Biochemist: The target is a helix-turn-helix protein from Bacilli, possibly just one domain of it: MLRIKELLEEKNISIYQLSKLTGLYDSTLNNIVNNSEANPTFNKICKIADALEVSLDELRGDKHDPH

The starting antibody Fv, numbered sequentially along each chain, is: VH: QVQLPESGPRLVKPSETLSLTCSVSGESISSSKNEYTWIRQHPGKGLEWIGNIFYDGSTSYSPSLKTRLTISIDTSKNQFYLRLNSATAADTAVYYCAREGQSEDYSGTIQFLMDVWGQGTTVTVSS VL: DIVMTQSPLSLPVTPGEPASISCRSSQSLENRVGRTLLDWYLQKPGQSPQLLIYLASNRFSGVPDRFSGSGSGTYFTLKISRVEAEDVGVYYCMQNLLEPLTFGQGTKVEIK

The predicted pose of the binder on its target:
């Protein structure tokens, strides 16, 4: 599960602002953020990481399995 | 065609709440998934962005107004609202609502256009 | 906040002559996919603003081709190849990259 929702809250960035920064549809981002079955492409993940100014590792969160 | 008439009191006393309504016609706020915006223009001055609301209720506010500002939405009435608490003479302005539409270009990249504006409503804050 | 600075603030023109308005931003307006989120608006006397140019250089639907936008990074230009009487009003640049969205001070174009 990607930490995108948490990062958006931490940085006070809306999904709409992320849409402007990444050039992705807000509906696509909503699905990635809120749908646990989302399967975004690597390119979309990179755009999100770049827009949030985080590494891919930060986007994934802890390397330990979250249980 | 999309229209965004603003309405509300023309005169507000200092310390009271400035409250405006934007009525959206020609599209459904919930199904269009657009962003809706308040912008104001002080007498003889330029344009100032106040804040946005998205169809899911998420908001972004101008930092200079954030502590006094609430933008809200009522999808059943197809309206969004501006509330600015503790009004002062500095809040005297023409207030516009606007819609920021999204469109996809050839590469699949989204572009954002503030392409529909209301006619504006003048609010005076006078002691 | 991204500061937008327009020049000139007042631009008297003769109909049929070209006009040029510049806009500077305090930081780059390019997003991660290489798009420049800089828009131009015209506010005609007594009217609300209307969109002219988006993404620095694209004319909005119905905007005459005498209007053109250019620029990248932090410096942008709106040009009117031959000014007509209906082009009078105040022109604003706006950055749409980062909140708060910010406008230039406006350039008043009027017939001399």
């Amino acid at each position: 599960m990607l930490r995108i929702k948490e990062l958006l809250e931490e940085k006070n960035i809306s999904i709409y602002q992320l849409s402007k920064l990444t050039g992705l549809y807000d509906s696509t981002l909503n699905n990635i953020v809120n749908n646990s079955e989302a399967n975004p492409t690597f390119n979309k993940i990179c755009k999100i990481a770049d827009a949030l100014e985080v590494s891919l590792d930060e986007l994934r969160g802890d390397k330990h399995d979250p249980h | 065609q999309v229209q965004l008439p603003e309405s509300g009191p023309r005169l507000v006393k200092p310390s009271e709440t400035l409250s405006l309504t934007c009525s959206v016609s020609g599209e459904s706020i919930s199904s269009s998934k657009n962003e809706y915006t308040w912008i104001r223009q002080h007498p003889g001055k330029g344009l100032e962005w106040i804040g946005n609301i998205f169809y899911d209720g998420s908001t972004s506010y101008s930092p200079s107004l954030k502590t006094r500002l609430t933008i809200s939405i009522d999808t059943s009435k197809n309206q969004f609202y501006l509330r600015l608490n503790s009004a002062t003479a500095a809040d005297t302005a023409v207030y516009y609502c606007a819609r920021e539409g999204q469109s996809e270009d050839y590469s699949g990249t989204i572009q954002f256009l503030m392409d529909v504006w209301g006619q504006g409503t003048t609010v005076t804050v006078s002691s | 906040d991204i500061v937008m600075t327009q020049s000139p603030l007042s631009l008297p023109v003769t109909p049929g002559e070209p006009a040029s308005i510049s806009c500077r931003s305090s930081q780059s307006l390019e997003n991660r996919v290489g798009r420049t989120l800089l828009d131009w608006y015209l506010q005609k006397p007594g009217q609300s603003p209307q969109l002219l140019i988006y993404l620095a250089s694209n004319r909005f639907s119905g905007v005459p081709d005498r209007f053109s936008g250019s620029g990248s990074g932090t410096y942008f230009t709106l040009k009117i190849s031959r000014v007509e009487a209906e082009d009078v009003g105040v022109y604003y640049c706006m950055q749409n990259l980062l909140e708060p969205l910010t406008f230039g001070q406006g350039t008043k174009v009027e017939i001399k």

Structural biologist: Every structure and binding outcome here comes from computation, not from experiment.

Biochemist: Is it correct that heavy-chain E104K + light-chain L101Y outperforms the starting sequence?

Structural biologist: No, it is predicted to underperform. In CDR-H3, E104 hydrogen-bonds to and rests against target Y25, while L101 in CDR-L3 grazes target K20. The mutant cannot be placed reliably, so its contacts are unknown. The charge reversal, the added bulk or both could be responsible.

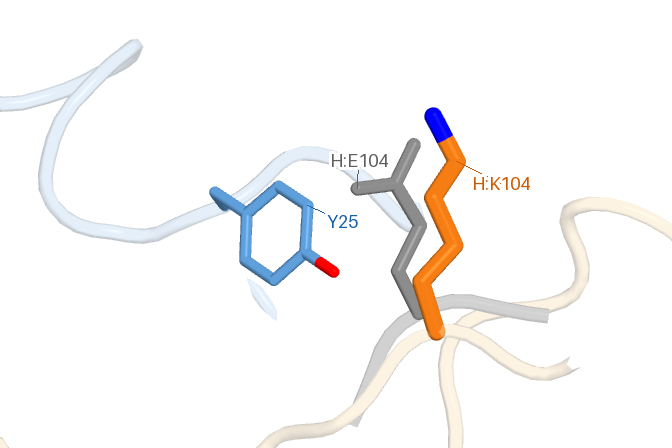
Heavy-chain E104K beside target Y25, with the old side chain gray, the new one orange and target residues blue. These views use one predicted model apiece and draw its polar contacts as dashes; the text counts only contacts that most of the models share.

Biochemist: How does heavy-chain S58F + I110L alter the interaction?

Structural biologist: The predicted interaction is enhanced, and this becomes the parent sequence. S58 in CDR-H2 has no consistent contact, whereas phenylalanine reaches target N12, I13 and S14. In CDR-H3, L110 covers target G23, L24 and Y25 as isoleucine does, though without the backbone hydrogen bond to G23. The ring's added surface may help, but the edits are not separated.

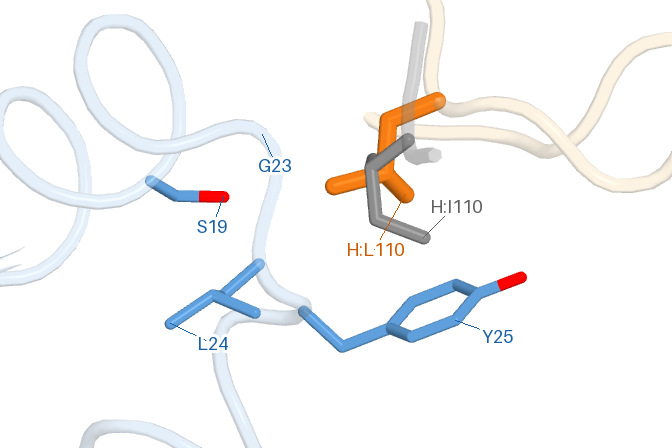
Heavy-chain I110L with target S19, G23, L24 and Y25.

Biochemist: I'm deciding whether to order heavy-chain Q102K + L110K. Does it bind better or worse than the parent sequence?

Structural biologist: Worse; predicted binding drops, and no dependable pose emerges. Q102 in CDR-H3 lies against target Y16 and D26, hydrogen-bonding to S19 and the D26 backbone. Lysine cannot accept hydrogen bonds as glutamine can, and at 110 it replaces hydrophobic packing with a charge. Either could hurt.

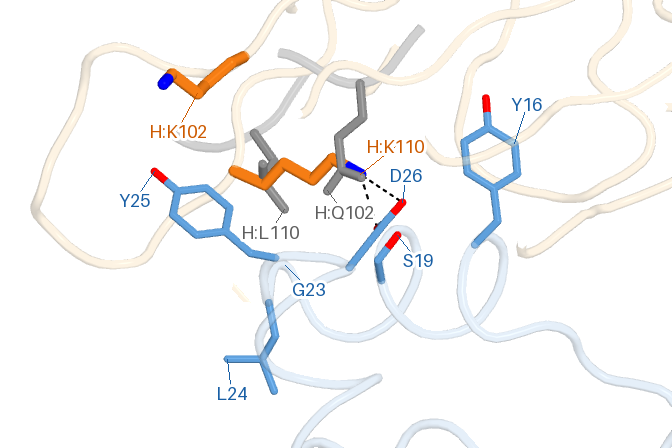
Heavy-chain Q102K + L110K with target Y16, S19, G23, L24, Y25 and D26.

Biochemist: Would heavy-chain S32R + E35S outcompete the parent sequence?

Structural biologist: Yes, the prediction suggests it would, so both CDR-H1 edits are kept. S32 makes no lasting contact, but the longer arginine hydrogen-bonds to target S27. E35 presses on target Y16, which serine only brushes. The pose moves too: heavy-chain N52 meets target Y16, and heavy-chain F58 trades target I13 and S14 for N30. The gain may come from that overall refit.

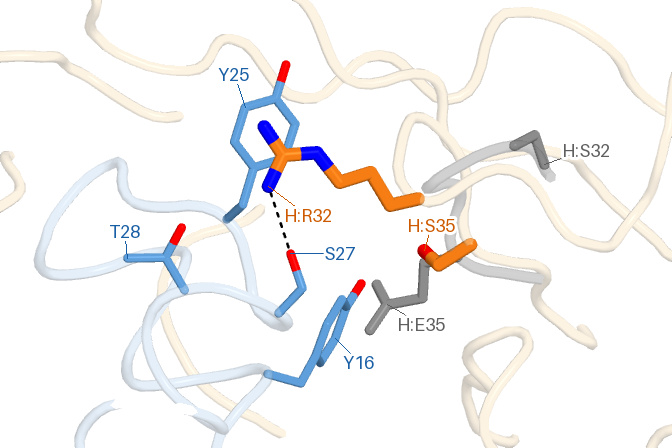
Heavy-chain S32R + E35S with target Y16, Y25, S27 and T28, the old binder overlaid on the new pose.

Biochemist: Is heavy-chain D56N + light-chain L101T a stronger binder?

Structural biologist: No, it is modelled as weaker. D56 in CDR-H2 sits near target D26, so neutralizing it ought to ease repulsion, but asparagine merely grazes target N30. Threonine gives up L101's faint contacts with target Y16 and K20, and light-chain N96 loses its backbone hydrogen bond to K20. Those losses may outweigh any relief.

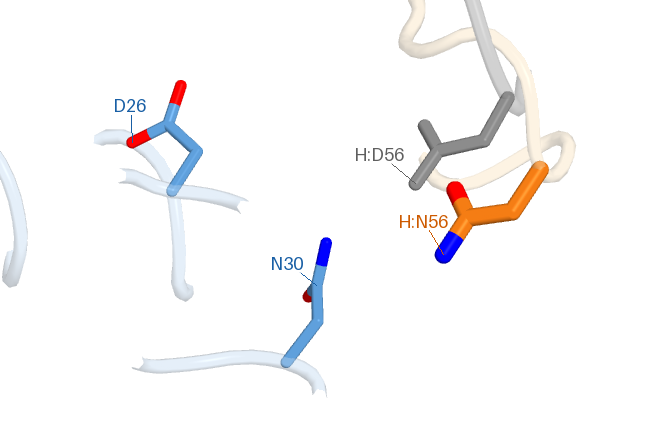
Heavy-chain D56N near target D26 and N30.

Biochemist: Is it fair to say heavy-chain L110M + F112E outperforms the parent sequence?

Structural biologist: No, it is predicted to underperform badly, with no trustworthy pose. In the parent sequence, L110 covers target G23 to Y25, and F112, also in CDR-H3, lies on target S19 and K20. Methionine stays hydrophobic, so I suspect the exchange of a ring for a charge, though neither edit appears alone.

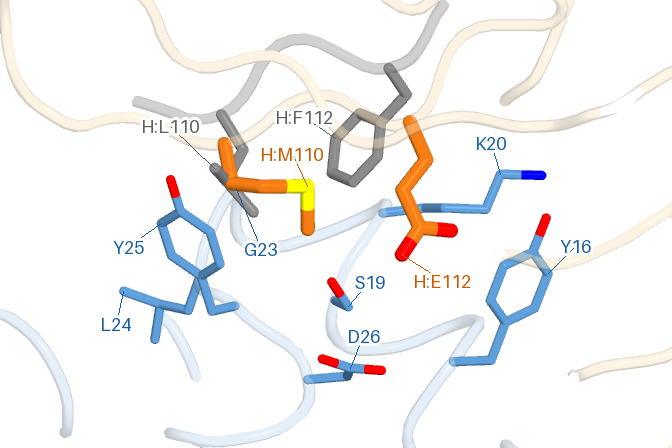
Heavy-chain L110M + F112E with target Y16, S19, K20 and G23 to D26.

Biochemist: What does heavy-chain E100L + T109S do to the interaction?

Structural biologist: The computed interaction is diminished. E100 in CDR-H3 hydrogen-bonds to target Y16 and forms a salt bridge with target K20. Leucine still touches Y16 but can make neither bond. Serine drops T109's marginal contact with target G23, and the pose shifts. Losing the glutamate's bonds seems the likelier cost.

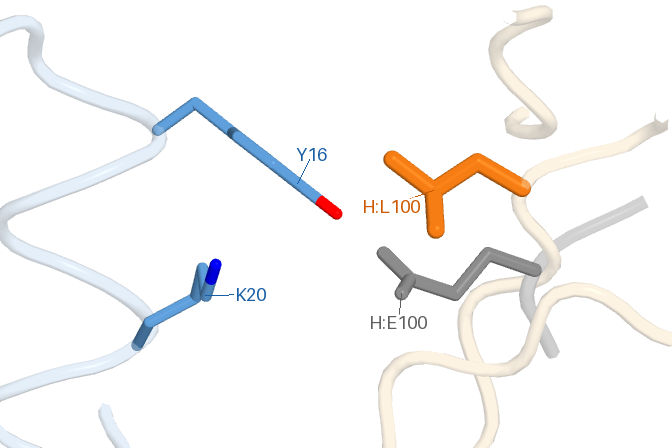
Heavy-chain E100L with target Y16 and K20.

Biochemist: Suppose I order heavy-chain N52F + S60H. Better or worse?

Structural biologist: Worse; expected binding falls. Both original CDR-H2 residues sit against target Y16, and S60 hydrogen-bonds to target S14. F52 hardly reaches Y16 despite its size, while H60 leaves it and bonds to target N12 instead. Smaller side chains may fit this spot more easily.

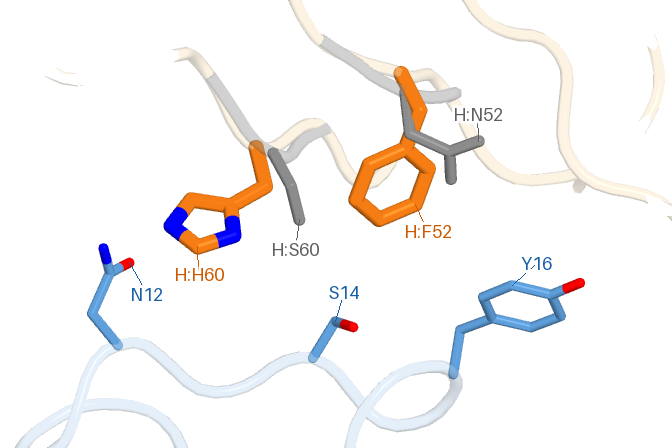
Heavy-chain N52F + S60H with target N12, S14 and Y16, the old binder overlaid on the new pose.

Biochemist: Would heavy-chain F54L beat the parent sequence for the target?

Structural biologist: Yes, plausibly it would by the prediction, and it is carried forward. In CDR-H2, leucine keeps phenylalanine's contacts with target Y16 and D26 and adds I15. Neighbouring heavy-chain Y55 now touches target S27 and hydrogen-bonds to N30. Some contacts elsewhere go, but the smaller hydrophobic side chain seems to let this loop settle better.

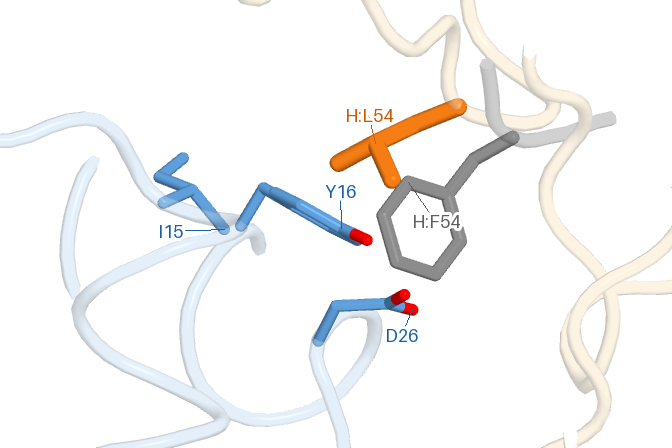
Heavy-chain F54L with target I15, Y16 and D26.

Biochemist: Does heavy-chain E100D make a stronger binder?

Structural biologist: No, a weaker one in the prediction. Aspartate keeps the packing and hydrogen bond with target Y16 but loses the salt bridge to target K20, and several hydrogen bonds elsewhere disappear. The charge is unchanged, so glutamate's extra methylene is probably what lets it reach both partners.

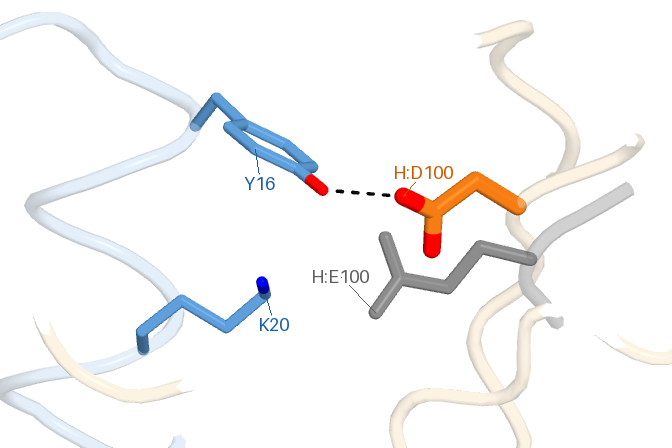
Heavy-chain E100D with target Y16 and K20.

Biochemist: Is it correct that heavy-chain R32Q + light-chain V33T outperforms the parent sequence?

Structural biologist: No, predicted performance is on par, and the parent sequence stays. Heavy-chain R32 now only skims target D26 and S27, and glutamine rests on S27. In CDR-L1, V33 leans on target K47, whereas threonine lightly touches target T22, G23 and K47. These small changes may offset each other.

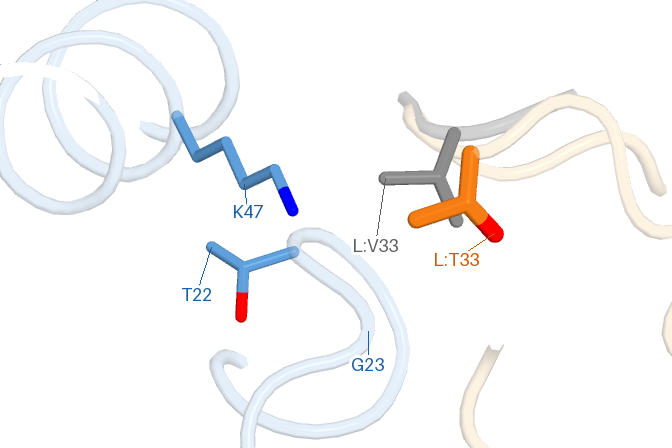
Light-chain V33T with target T22, G23 and K47.

Biochemist: How does light-chain L37D change the interaction?

Structural biologist: It is diminished in the model. L37 in CDR-L1 sits against target K20. An acid might seem a natural partner for lysine, but aspartate makes no stable contact, and some heavy-chain contacts go too. This position apparently suits nonpolar packing, perhaps along the lysine's hydrocarbon stem.

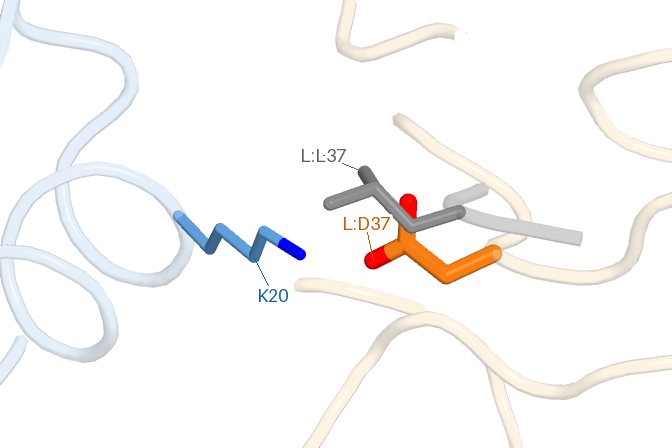
Light-chain L37D beside target K20.

Biochemist: If I order heavy-chain D56Y + light-chain L101D, do I get better or worse binding?

Structural biologist: Worse; computed binding declines. D56 hydrogen-bonds to target N30; tyrosine packs there and bonds to target D26. D101 turns a faint touch on target Y16 into packing and a hydrogen bond. However, heavy-chain L54 leaves target Y16, and heavy-chain Y55 leaves target S27 and N30. The new contacts may come at the expense of better ones.

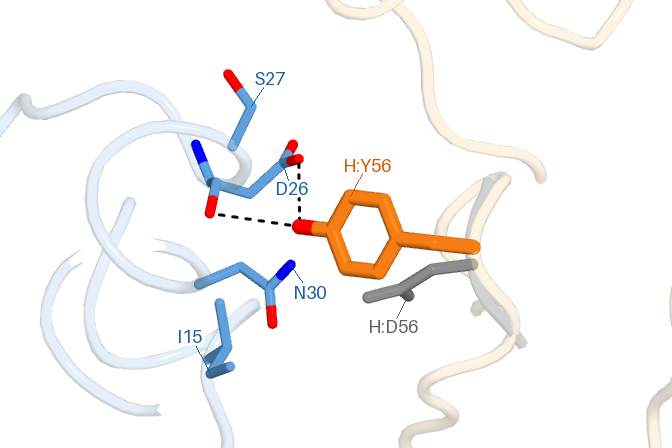
Heavy-chain D56Y with target I15, D26, S27 and N30.

Biochemist: Would heavy-chain N52R + light-chain L97Q outcompete the parent sequence?

Structural biologist: No, it is expected to lose. Arginine gives up N52's contact with target Y16 and brings a positive charge near target K20. In CDR-L3, glutamine exchanges L97's packing on target L21 for a backbone hydrogen bond to target Q17. The pose shifts, and both repulsion and lost hydrophobic contact could contribute.

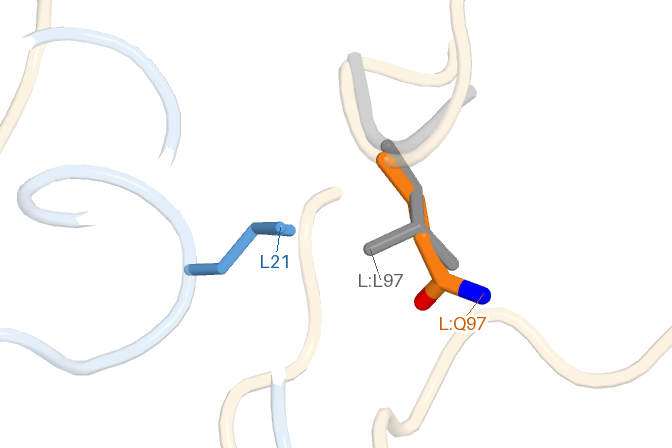
Light-chain L97Q beside target L21, the old binder overlaid on the new pose.

Biochemist: Is light-chain R32V + L37F a stronger binder?

Structural biologist: Yes, it is predicted to be stronger and becomes the parent sequence. In CDR-L1, valine keeps arginine's backbone hydrogen bond to target L21 and its packing on target D50 and A51. It adds target T22 and K47, while losing the E53 salt bridge and the bond to the D50 backbone. F37, like leucine, lies on target K20, and heavy-chain R32 gains a salt bridge to target D26. Snugger nonpolar packing may explain it, but the credit cannot be divided.

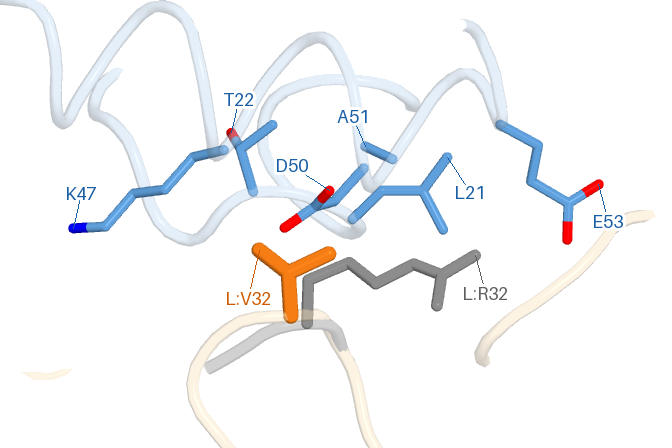
Light-chain R32V with target L21, T22, K47, D50, A51 and E53.

Biochemist: Is it accurate that heavy-chain L54I + F112E outperforms the parent sequence?

Structural biologist: No, it is predicted to fall far short. Isoleucine retains L54's contact with target Y16. F112 spans target Y16, S19 and K20, but glutamate touches only K20, without a salt bridge. F112E is common to both large drops so far, which points toward the missing ring.

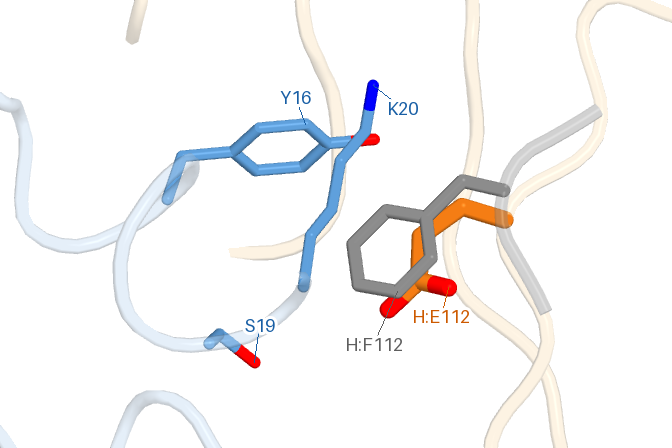
Heavy-chain F112E with target Y16, S19 and K20.

Biochemist: What effect does heavy-chain F112G + light-chain V33H have on the interaction?

Structural biologist: The predicted interaction is greatly diminished, and the pose is too uncertain to read. Glycine removes the side chain covering target Y16, S19 and K20, while histidine adds bulk where V33 meets target K47. Histidine may contribute, but this drop without an acid at 112 again suggests that the ring matters.

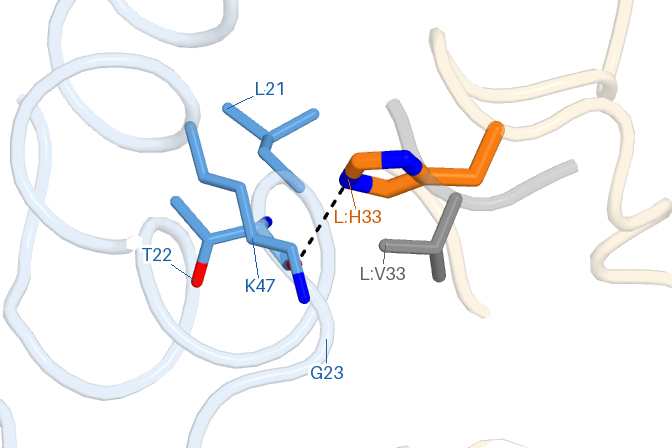
Light-chain V33H with target L21, T22, G23 and K47.

Biochemist: Which design comes out best overall?

Structural biologist: The one with heavy-chain S32R + E35S + F54L + S58F + I110L and light-chain R32V + L37F. It has a confidently modelled interface and is predicted to bind far better than the start: VH: QVQLPESGPRLVKPSETLSLTCSVSGESISSRKNSYTWIRQHPGKGLEWIGNILYDGFTSYSPSLKTRLTISIDTSKNQFYLRLNSATAADTAVYYCAREGQSEDYSGTLQFLMDVWGQGTTVTVSS VL: DIVMTQSPLSLPVTPGEPASISCRSSQSLENVVGRTFLDWYLQKPGQSPQLLIYLASNRFSGVPDRFSGSGSGTYFTLKISRVEAEDVGVYYCMQNLLEPLTFGQGTKVEIK

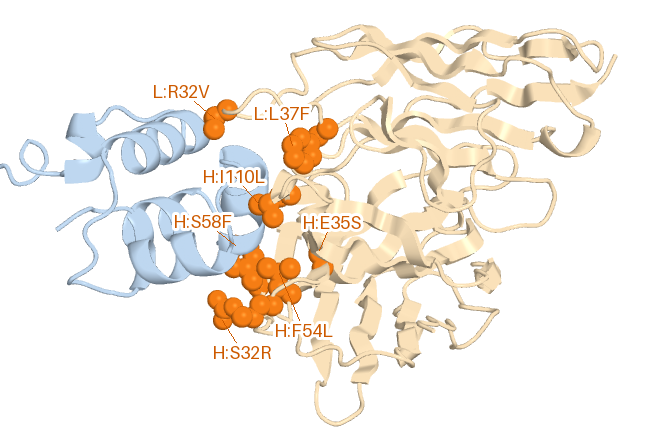
The final complex, with the target pale blue, the binder pale orange and side chains that differ from the start as orange spheres.

Biochemist: What does this target want from a binder?

Structural biologist: The predictions favor a close fit around Y16 and K20 on one target helix. That means a glutamate at heavy-chain 100, long enough to bond to both, and a ring at heavy-chain 112 covering them. Leucine suits heavy-chain 54 against Y16, while a hydrophobic side chain at light-chain 37 and the hydrogen bonds of light-chain N96 hold K20.

Further out, on evidence from paired edits, they favor phenylalanine at heavy-chain 58 over target N12 to S14, leucine at heavy-chain 110 over target G23 and Y25, and valine at light-chain 32 near target T22 and A51. Heavy-chain R32 pairs with target D26, though the mutant with glutamine there fares similarly.

They argue against shortening or neutralizing heavy-chain E100, putting aspartate at light-chain 37 and, more tentatively, enlarging heavy-chain 52 or adding lysines to CDR-H3. Above all, they favor keeping heavy-chain F112: although it never changes alone, every mutant lacking it is predicted to bind far worse.